The binder covers a helical surface of large ribosomal subunit protein uL29 from a Flavobacteriales bacterium, where aliphatic side chains lie among charged and polar ones. The binder is an antibody Fv made of a heavy-chain (HC) and a light-chain (LC) variable domain.

Target sequence: MKPAVIREMTLEEVQDALMNERESLDKMRVQHAISPLENPLVLKEKKKDVARLLTELRSREEAQTEETVQEPAQQPAES

Starting design: VH: EVKLHQSGAELVNPGASVKISCKAPGYSFLKSAMEWVKQRPGHGLEWIGEIYPKINVSNYNEKFKDKATFTADTSSNTAYMQLSSLTSDDSAVYYCAKNNLKYWGQGTTVTVSS VL: DIELTQSPSSMYASLGERVTITCKASQDIGEYLNWFQQKPGKSPKTLIYHADKLMDGVPSRFSGSGSGQDYSLIISSLEFEDMGIYYCLQSASAQSTFGGGTKLELK

The predicted pose of the binder on its target:
């Protein structure tokens, strides 16, 4: 998955993709331990996709926190 | 600003497990990863990994993949790190942090008796 | 893993002096680099995020710069309270890594 494609995704799409790719990677790693894959480059490419999605998610999280939410000076007491 | 509160110091036996908690404010818990950092005396800082509580996805440093396990409880806004099969090399101060390490907890000292 | 090499590992500086600490990455990290200060017995405190962005409440004498593989933390005029250990961290890859640290001491 190309970084440019990831940058055009919504935050929810990045999150969903990360969930799916992490799950796929975990299944693939279990399968590899039981019966080694013929082409281990598939595992390496999946790790790269997970890494790209994580980098994008971290960037989106930084952008959110740069827009500091000013909380009210006082909050109602809870009963 | 995000204030993080960690559980207290732990003294544990070799081979045991320990679970460290880190509580975040409810308005921030799901908005970013909770990250974990190790500091042994004289060894600087080591990144252990992170968990994204909203989607329950963990990403571990390969060095710690068989040592640390992350969980998160959204109802209490608390993340946990469990360290297993403890040895003296696990004796350290452990920090939680959020928002790409912008905000840090106070640290939890783990001492493994040898 | 992306390695970060901090220089110097330790240094002495005088009050009012301009201090520069560098962090060199083994590959391009796209400005995904943070700087931290740690004083004895305290948690690390974030000074700079995303290479050059100052955290709220950090004195303006601190600044960050750099791109690609080469990054710097600059203290324009050293004050006594600036003593401690400084770390860089990259978050460009899935495996975040810290630099080895720079201990800053008063001359």
């Amino acid at each position: 998955m190309k970084p440019a494609v990831i940058r055009e995704m919504t935050l929810e799409e990045v999150q969903d993709a990360l969930m799916n790719e992490r799950e796929s990677l975990d299944k693939m790693r279990v399968q590899h331990a039981i019966s080694p894959l013929e082409n281990p480059l598939v595992l390496k490419e999946k790790k790269k996709d997970v890494a790209r999605l994580l980098t994008e998610l971290r960037s989106r999280e930084e952008a959110q926190t740069e827009e500091t939410v000013q909380e009210p000076a006082q909050q109602p007491a809870e009963s | 600003e995000v204030k993080l509160h960690q559980s207290g110091a732990e003294l544990v036996n070799p081979g045991a497990s320990v679970k460290i908690s880190c509580k975040a404010p409810g308005y921030s818990f799901l908005k970013s990863a909770m990250e974990w950092v190790k500091q042994r005396p004289g060894h600087g800082l080591e990144w252990i990994g992170e968990i994204y509580p909203k989607i329950n996805v963990s990403n571990y440093n390969e060095k710690f993949k068989d040592k640390a396990t992350f969980t998160a409880d959204t109802s209490s806004n608390t993340a946990y790190m469990q360290l297993s099969s403890l040895t003296s090399d696990d004796s350290a101060v452990y920090y939680c942090a959020k928002n790409n390490l912008k905000y840090w907890g106070q640290g939890t000292t783990v001492t493994v008796s040898s | 893993d992306i390695e970060l090499t901090q220089s110097p590992s330790s240094m002495y500086a005088s009050l009012g002096e301009r201090v520069t600490i560098t962090c060199k990455a083994s590959q391009d990290i796209g400005e995904y680099l943070n700087w931290f200060q740690q004083k004895p017995g305290k948690s690390p405190k974030t000074l700079i995020y995303h290479a050059d962005k100052l955290m709220d409440g950090v004195p303006s004498r601190f600044s960050g710069s750099g791109s690609g593989q080469d990054y710097s933390l600059i203290i324009s005029s050293l004050e006594f309270e600036d003593m401690g250990i400084y770390y860089c961290l990259q978050s460009a890859s899935a495996q975040s890594t810290f630099g080895g640290g720079t201990k800053l001491e008063l001359k």

All structures and binding effects described here come from computation, and none has been measured. Numbering runs sequentially along each chain, not by an antibody scheme. Binder residues carry the prefix HC or LC, and residues without a prefix belong to the target. Each mutant is made from and compared with the baseline, the best design up to that point. The first baseline is the starting design, which cannot be placed on the target with confidence.

HC S58L, in CDR-H2, appears inconsequential for predicted binding. The edit exchanges a small hydroxyl side chain for a larger, nonpolar one. Neither version has a reliable position on the target, so no contacts can be assigned to either residue. The serine stays.

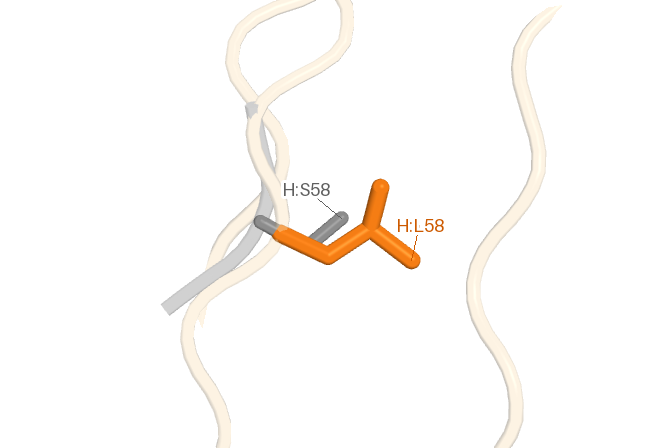
The HC S58L site, with the old side chain in gray and the new one in orange; target residues are blue in close-ups, but none is near enough to be drawn here. Each close-up shows one of several predicted models, with close polar atoms joined by dashes; the text goes by what most predictions agree on, which may be fewer bonds.

Following HC N59D, also in CDR-H2, predicted affinity for the target decreases relative to the baseline. Aspartate keeps the shape of asparagine but replaces a hydrogen-bond donor with a negative charge. The binding mode remains uncertain, so contacts cannot explain the loss, and the edit is dropped.

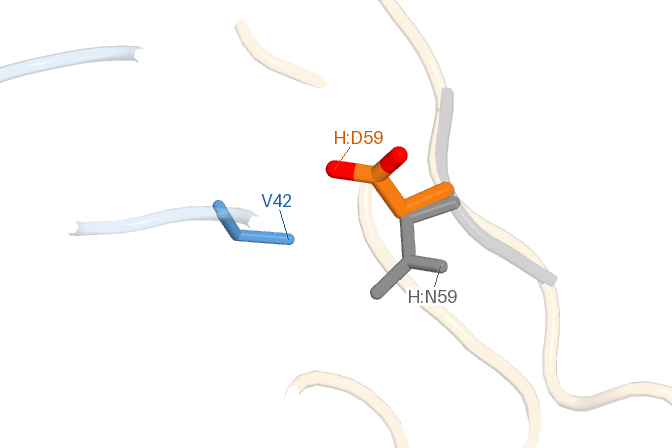
HC N59D near target V42, with the earlier binder laid onto the mutant's pose.

Modelled binding by the LC S96R mutant trails that of the baseline. The edit puts a long, positively charged side chain in place of a small polar one in CDR-L3. Without a dependable complex for either design, the effects of bulk and charge cannot be told apart. The baseline is unchanged.

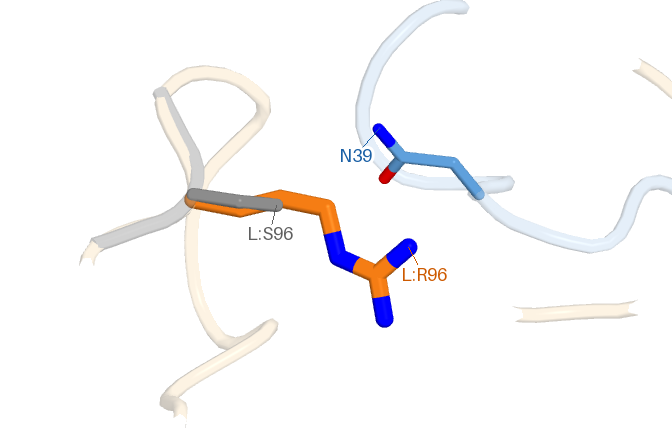
LC S96R near target N39, with the earlier binder laid onto the mutant's pose.

LC Y49L appears detrimental to predicted binding. Leucine keeps this framework position hydrophobic but lacks both the aromatic ring and the hydroxyl of tyrosine. Either feature could matter, although the placement of the binder is too uncertain to show how. The tyrosine is retained.

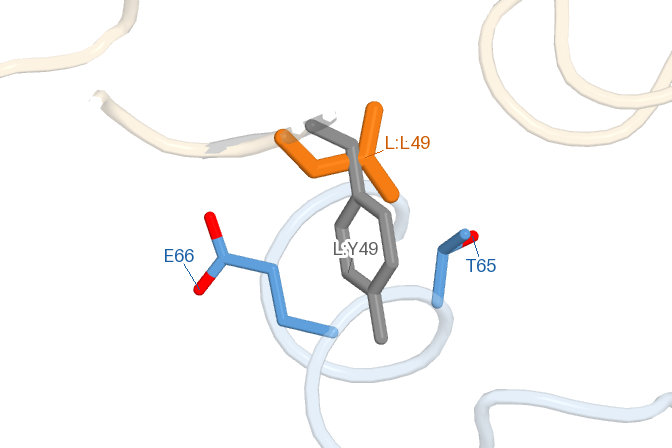
LC Y49L with target T65 and E66, the earlier binder superposed on the mutant's pose.

With LC Y32K, in CDR-L1, computed affinity increases over that of the baseline. The binder now adopts a credible pose, in which the lysine forms a hydrogen bond to S59 and a salt bridge with E62. A flexible, positively charged side chain plausibly suits this stretch of helix, which also carries the acidic E61 and E66. What the tyrosine does in the starting design is unknown, so its removal may contribute as well. LC Y32K is carried forward.

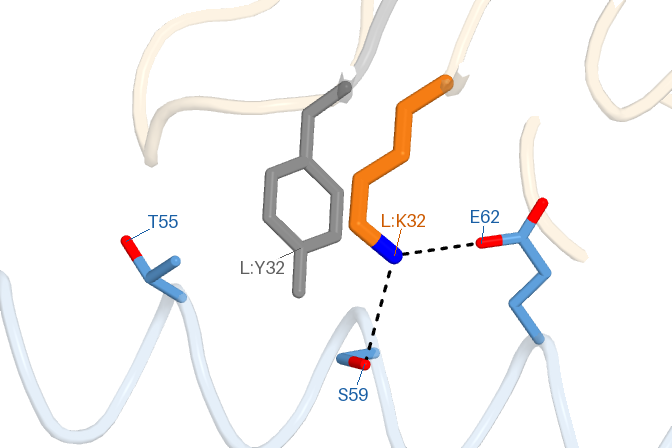
LC Y32K with target T55, S59 and E62.

Predicted binding by the HC S32H mutant resembles that of the baseline. The serine, in CDR-H1, only grazes E61, whereas histidine rests against it and hydrogen-bonds to T65. HC N99 also gains packing against T65. Elsewhere, however, HC V57 loses its contact with R22, and LC K32 loses its salt bridge with E62. The gains and losses may cancel, and the edit is not adopted.

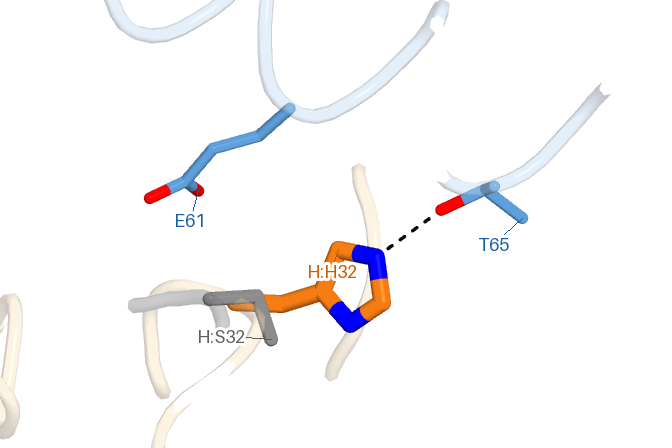
HC S32H with target E61 and T65.

LC S96I appears beneficial to modelled binding. The CDR-L3 serine hydrogen-bonds to R58, and isoleucine trades that bond for packing against the same residue. HC N100 also comes to lie against R58. Arginine has an aliphatic stem and a flat head group that can both accept nonpolar contact, which may explain the gain. The earlier loss with arginine at LC position 96 would fit repulsion by R58, although that mutant has no trustworthy pose. The isoleucine joins the baseline.

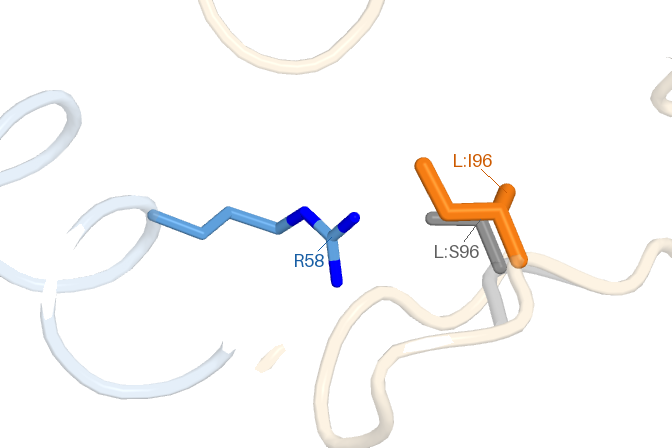
LC S96I with target R58.

Predicted affinity falls sharply from the baseline after HC I55D. In the baseline, this CDR-H2 isoleucine sits on Q15, L18 and M19, a largely nonpolar patch on a helix near the target's N-terminus. With aspartate, the binder can no longer be placed reliably. The likely cause is that a short, charged side chain gives up hydrophobic contact and is costly to strip of water beside leucine and methionine. The edit is rejected.

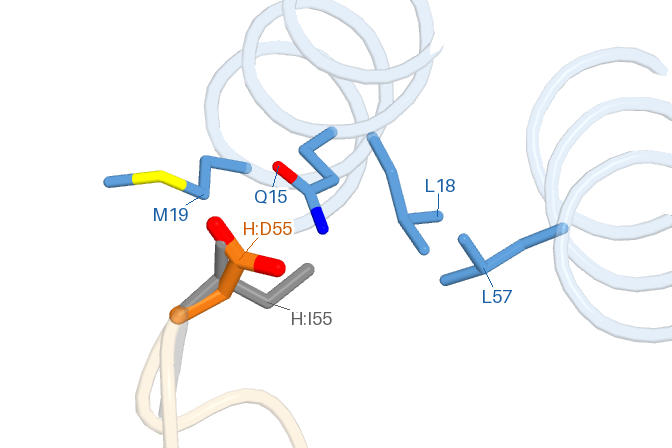
HC I55D laid onto the baseline pose, with target Q15, L18, M19 and L57.

Computed binding by the HC Y52F mutant far surpasses that of the baseline. The edit removes only a hydroxyl from CDR-H2, and the ring lies against L54, L57 and E61 both before and after. The contacts that change are elsewhere. HC N100 gains a hydrogen bond and packing with E62, HC N99 exchanges its hydrogen bond to T65 for packing, and LC A94 loses contact with L54.

One reading is that the hydroxyl is poorly accommodated at this partly nonpolar site, and that removing it lets CDR-H3 settle against the helix. The ring's own contacts do not explain the size of the effect. HC Y52F is carried forward.

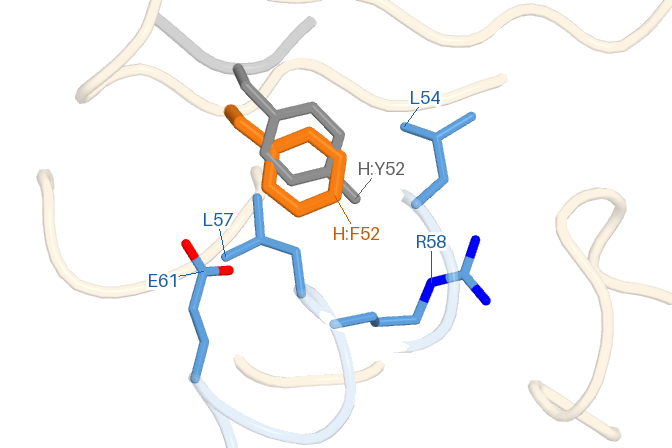
HC Y52F with target L54, L57, R58 and E61.

HC F52L combined with LC Y49K appears strongly detrimental to predicted binding. The leucine reaches L57 but loses the ring's contacts with L54 and E61. The lysine only brushes E62, whereas LC Y49 both lies against E66 and hydrogen-bonds to it. Packing is also lost between HC K54 and Q15, and from both HC N100 and HC K102 onto E62.

A new salt bridge from HC E35 to R58 does not compensate, nor do hydrogen bonds from HC N99 to T65 and from HC N100 to R58. The pattern suggests that aromatic packing is worth more here than the added polar contacts, but the loss cannot be assigned to either edit alone. Both are discarded.

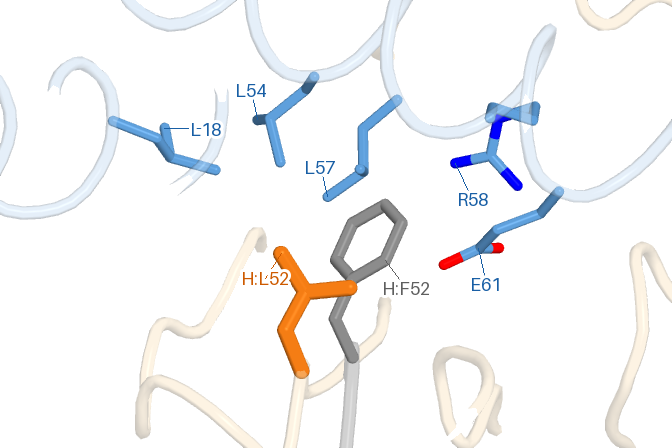
HC F52L with target L18, L54, L57, R58 and E61.

Following HC V57I, expected affinity is maintained at the baseline level. The CDR-H2 valine already covers L18 and M19, and the slightly longer isoleucine extends that contact to R22. At the same time, HC K54 loses its packing against Q15. The position seems to accept either branched aliphatic residue, and the valine stays.

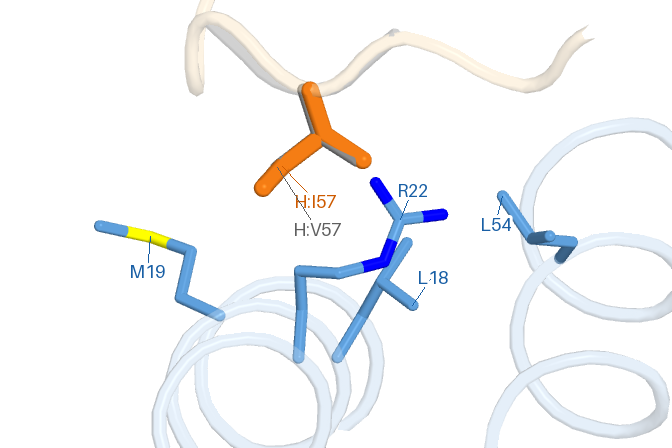
HC V57I with target L18, M19, R22 and L54.

Modelled binding by the HC I55D mutant, now made in the HC F52 background, trails far behind that of the baseline. The isoleucine again lies across Q15, L18 and M19, and its replacement again leaves the binding mode unresolved. The improvement at nearby HC position 52 evidently does not offset a carboxylate at this patch. The isoleucine is kept.

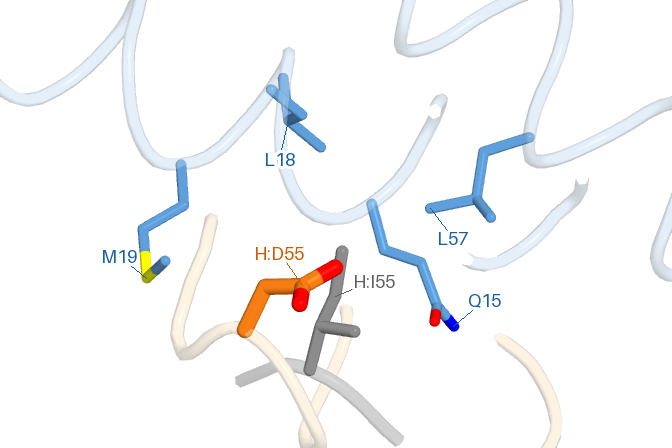
HC I55D with target Q15, L18, M19 and L57.

HC A33K appears highly detrimental to computed binding. The CDR-H1 alanine hydrogen-bonds to E61 through its backbone, and the lysine mutant has no well-defined position on the target. Lysine might seem a natural partner for glutamate, but a backbone bond requires the loop to approach closely, which may leave no room for a long side chain. The positive charge of R58 could also oppose it. The alanine remains.

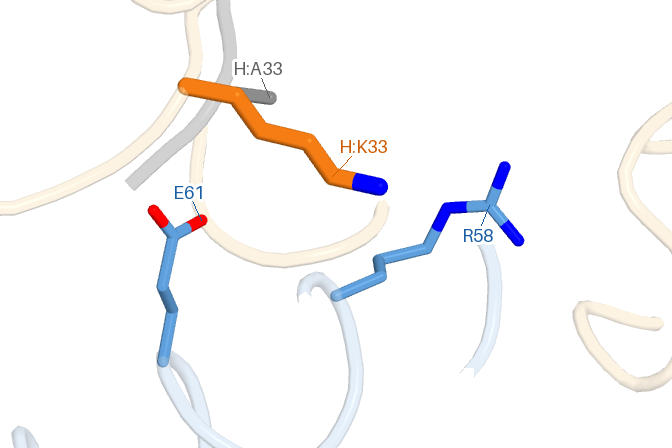
HC A33K laid onto the baseline pose, with target R58 and E61.

With HC S58D and HC K102H together, predicted affinity increases relative to the baseline. In CDR-H2, the aspartate preserves the serine's backbone hydrogen bond to R22 and adds a salt bridge with it. In CDR-H3, the histidine gives up the lysine's salt bridges with E62 and E66, but still lies against E62 and hydrogen-bonds to it. Elsewhere, HC E35 gains a salt bridge with R58, HC N99 a hydrogen bond to T65, and LC A94 a backbone hydrogen bond to T55.

Charge pairing at R22 and a better fit of the shorter histidine are both plausible contributors, and no mutant separates them. Both edits enter the baseline.

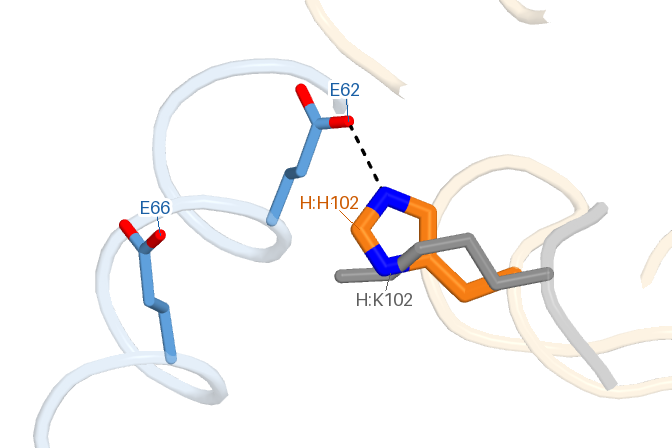
HC K102H with target E62 and E66.

Predicted binding by the LC Y49S mutant is similar to that of the baseline. Serine keeps the hydrogen bond to E66 but loses the ring's packing there. Other residues gain contacts: HC Y103 meets T65, LC N34 hydrogen-bonds to E62, and LC H50 rests against E62. The retained hydroxyl may explain why serine is tolerated where leucine is not, though the two are tested in different backgrounds and the new contacts may also compensate. The baseline keeps its tyrosine.

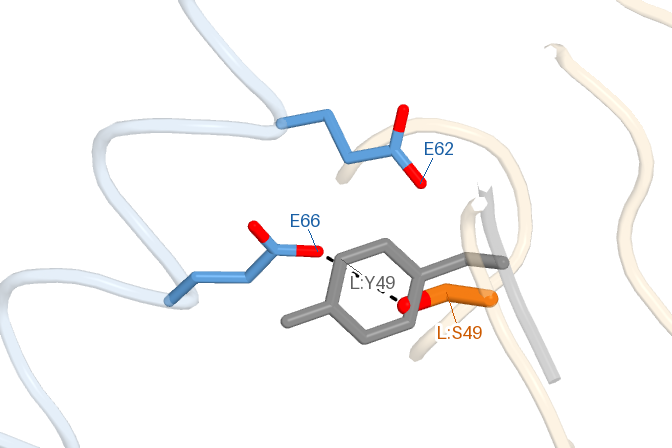
LC Y49S with target E62 and E66.

HC I55D, applied to the baseline that carries HC D58 and HC H102, appears severely detrimental to modelled binding. Here the mutant can be placed on the target, and the aspartate makes only a glancing contact with Q15, with none of the isoleucine's packing against L18 and M19. LC A94 also loses its backbone hydrogen bond to T55. This supports the inference that the patch needs nonpolar cover, and the edit is again rejected.

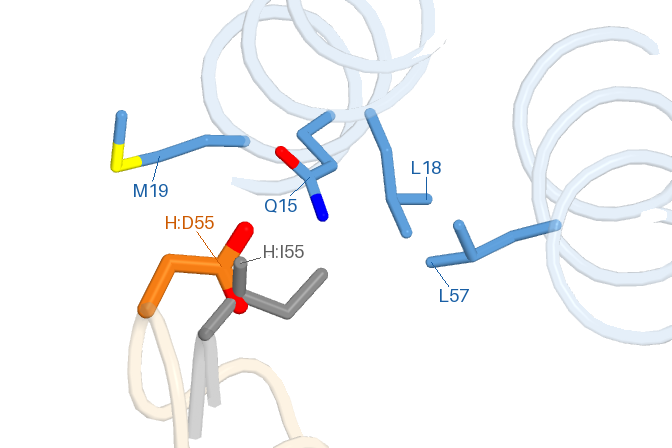
HC I55D alongside target Q15, L18, M19 and L57.

After HC D58G and LC A94R are introduced together, computed affinity drops far below that of the baseline. Glycine keeps the backbone hydrogen bond to R22 but cannot form the salt bridge. In CDR-L3, the arginine retains the alanine's packing against A51 and L54 and its backbone bond to R58, but loses the one to T55. The salt bridge from HC E35 to R58 and the hydrogen bond from HC H102 to E62 also disappear. A more flexible CDR-H2, the missing charge pair or a new positive charge near R58 could each contribute, and the two edits cannot be weighed separately. Neither is kept.

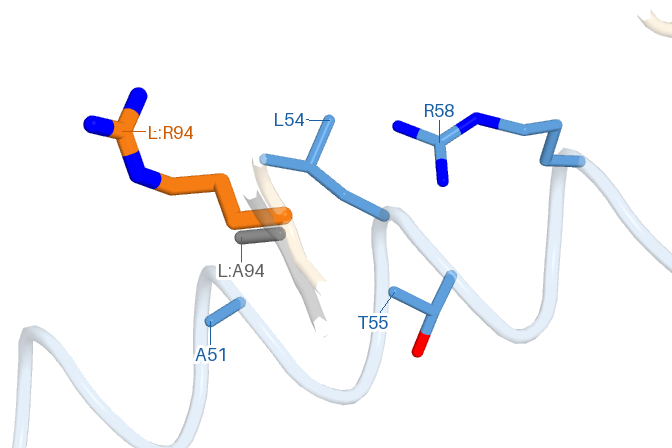
LC A94R with target A51, L54, T55 and R58.

The best design overall carries HC Y52F, HC S58D, HC K102H, LC Y32K and LC S96I. It is predicted to bind far better than the starting design, and its interface is modelled with confidence.

Final design: VH: EVKLHQSGAELVNPGASVKISCKAPGYSFLKSAMEWVKQRPGHGLEWIGEIFPKINVDNYNEKFKDKATFTADTSSNTAYMQLSSLTSDDSAVYYCAKNNLHYWGQGTTVTVSS VL: DIELTQSPSSMYASLGERVTITCKASQDIGEKLNWFQQKPGKSPKTLIYHADKLMDGVPSRFSGSGSGQDYSLIISSLEFEDMGIYYCLQSASAQITFGGGTKLELK

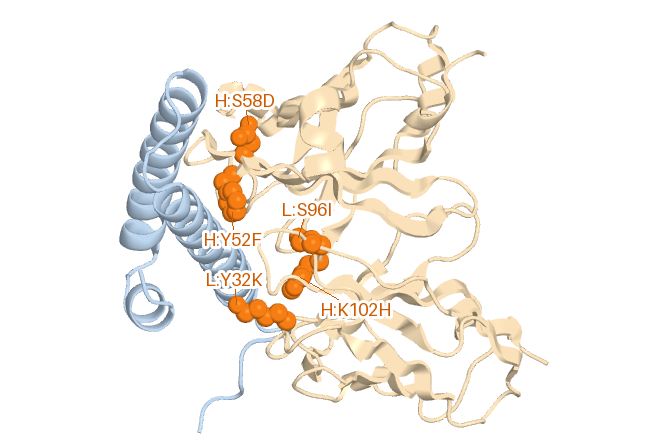
The whole final complex, with the target in pale blue, the binder in pale orange and the side chains that differ from the start as orange spheres.

Against this target, the predictions favor a hydrophobic CDR-H2 surface. Phenylalanine at HC position 52 lies on L54, L57 and E61 and is much preferred to tyrosine. Isoleucine at HC position 55 covers Q15, L18 and M19, with valine or isoleucine beside it at HC position 57. At R58, the favored arrangement combines packing from LC I96 and HC N100, salt bridges from HC E35 and HC E50, and backbone hydrogen bonds from LC S91, LC S93 and LC A94.

Around this core, the predictions favor polar partners matched to the target. HC D58 pairs with R22 and HC H102 with E62, although their benefit is seen only jointly. HC N99 and HC N100 hydrogen-bond to T65 and E62, respectively, and a hydroxyl-bearing residue at LC position 49 serves E66. The small HC A33 bonds to E61 through its backbone. Lysine at LC position 32 is preferred to tyrosine, though its early contacts with S59 and E62 are not among those of the final interface.

The predictions most consistently disfavor aspartate at HC position 55, and they also weigh heavily against lysine at HC position 33. HC F52L with LC Y49K, and HC D58G with LC A94R, are strongly disfavored as pairs. HC N59D, LC S96R and LC Y49L are disfavored too, but without a reliable structure to show why. Overall, the favored binder keeps nonpolar side chains on the target's leucines and methionine, and places charges where they have both room and an oppositely charged partner.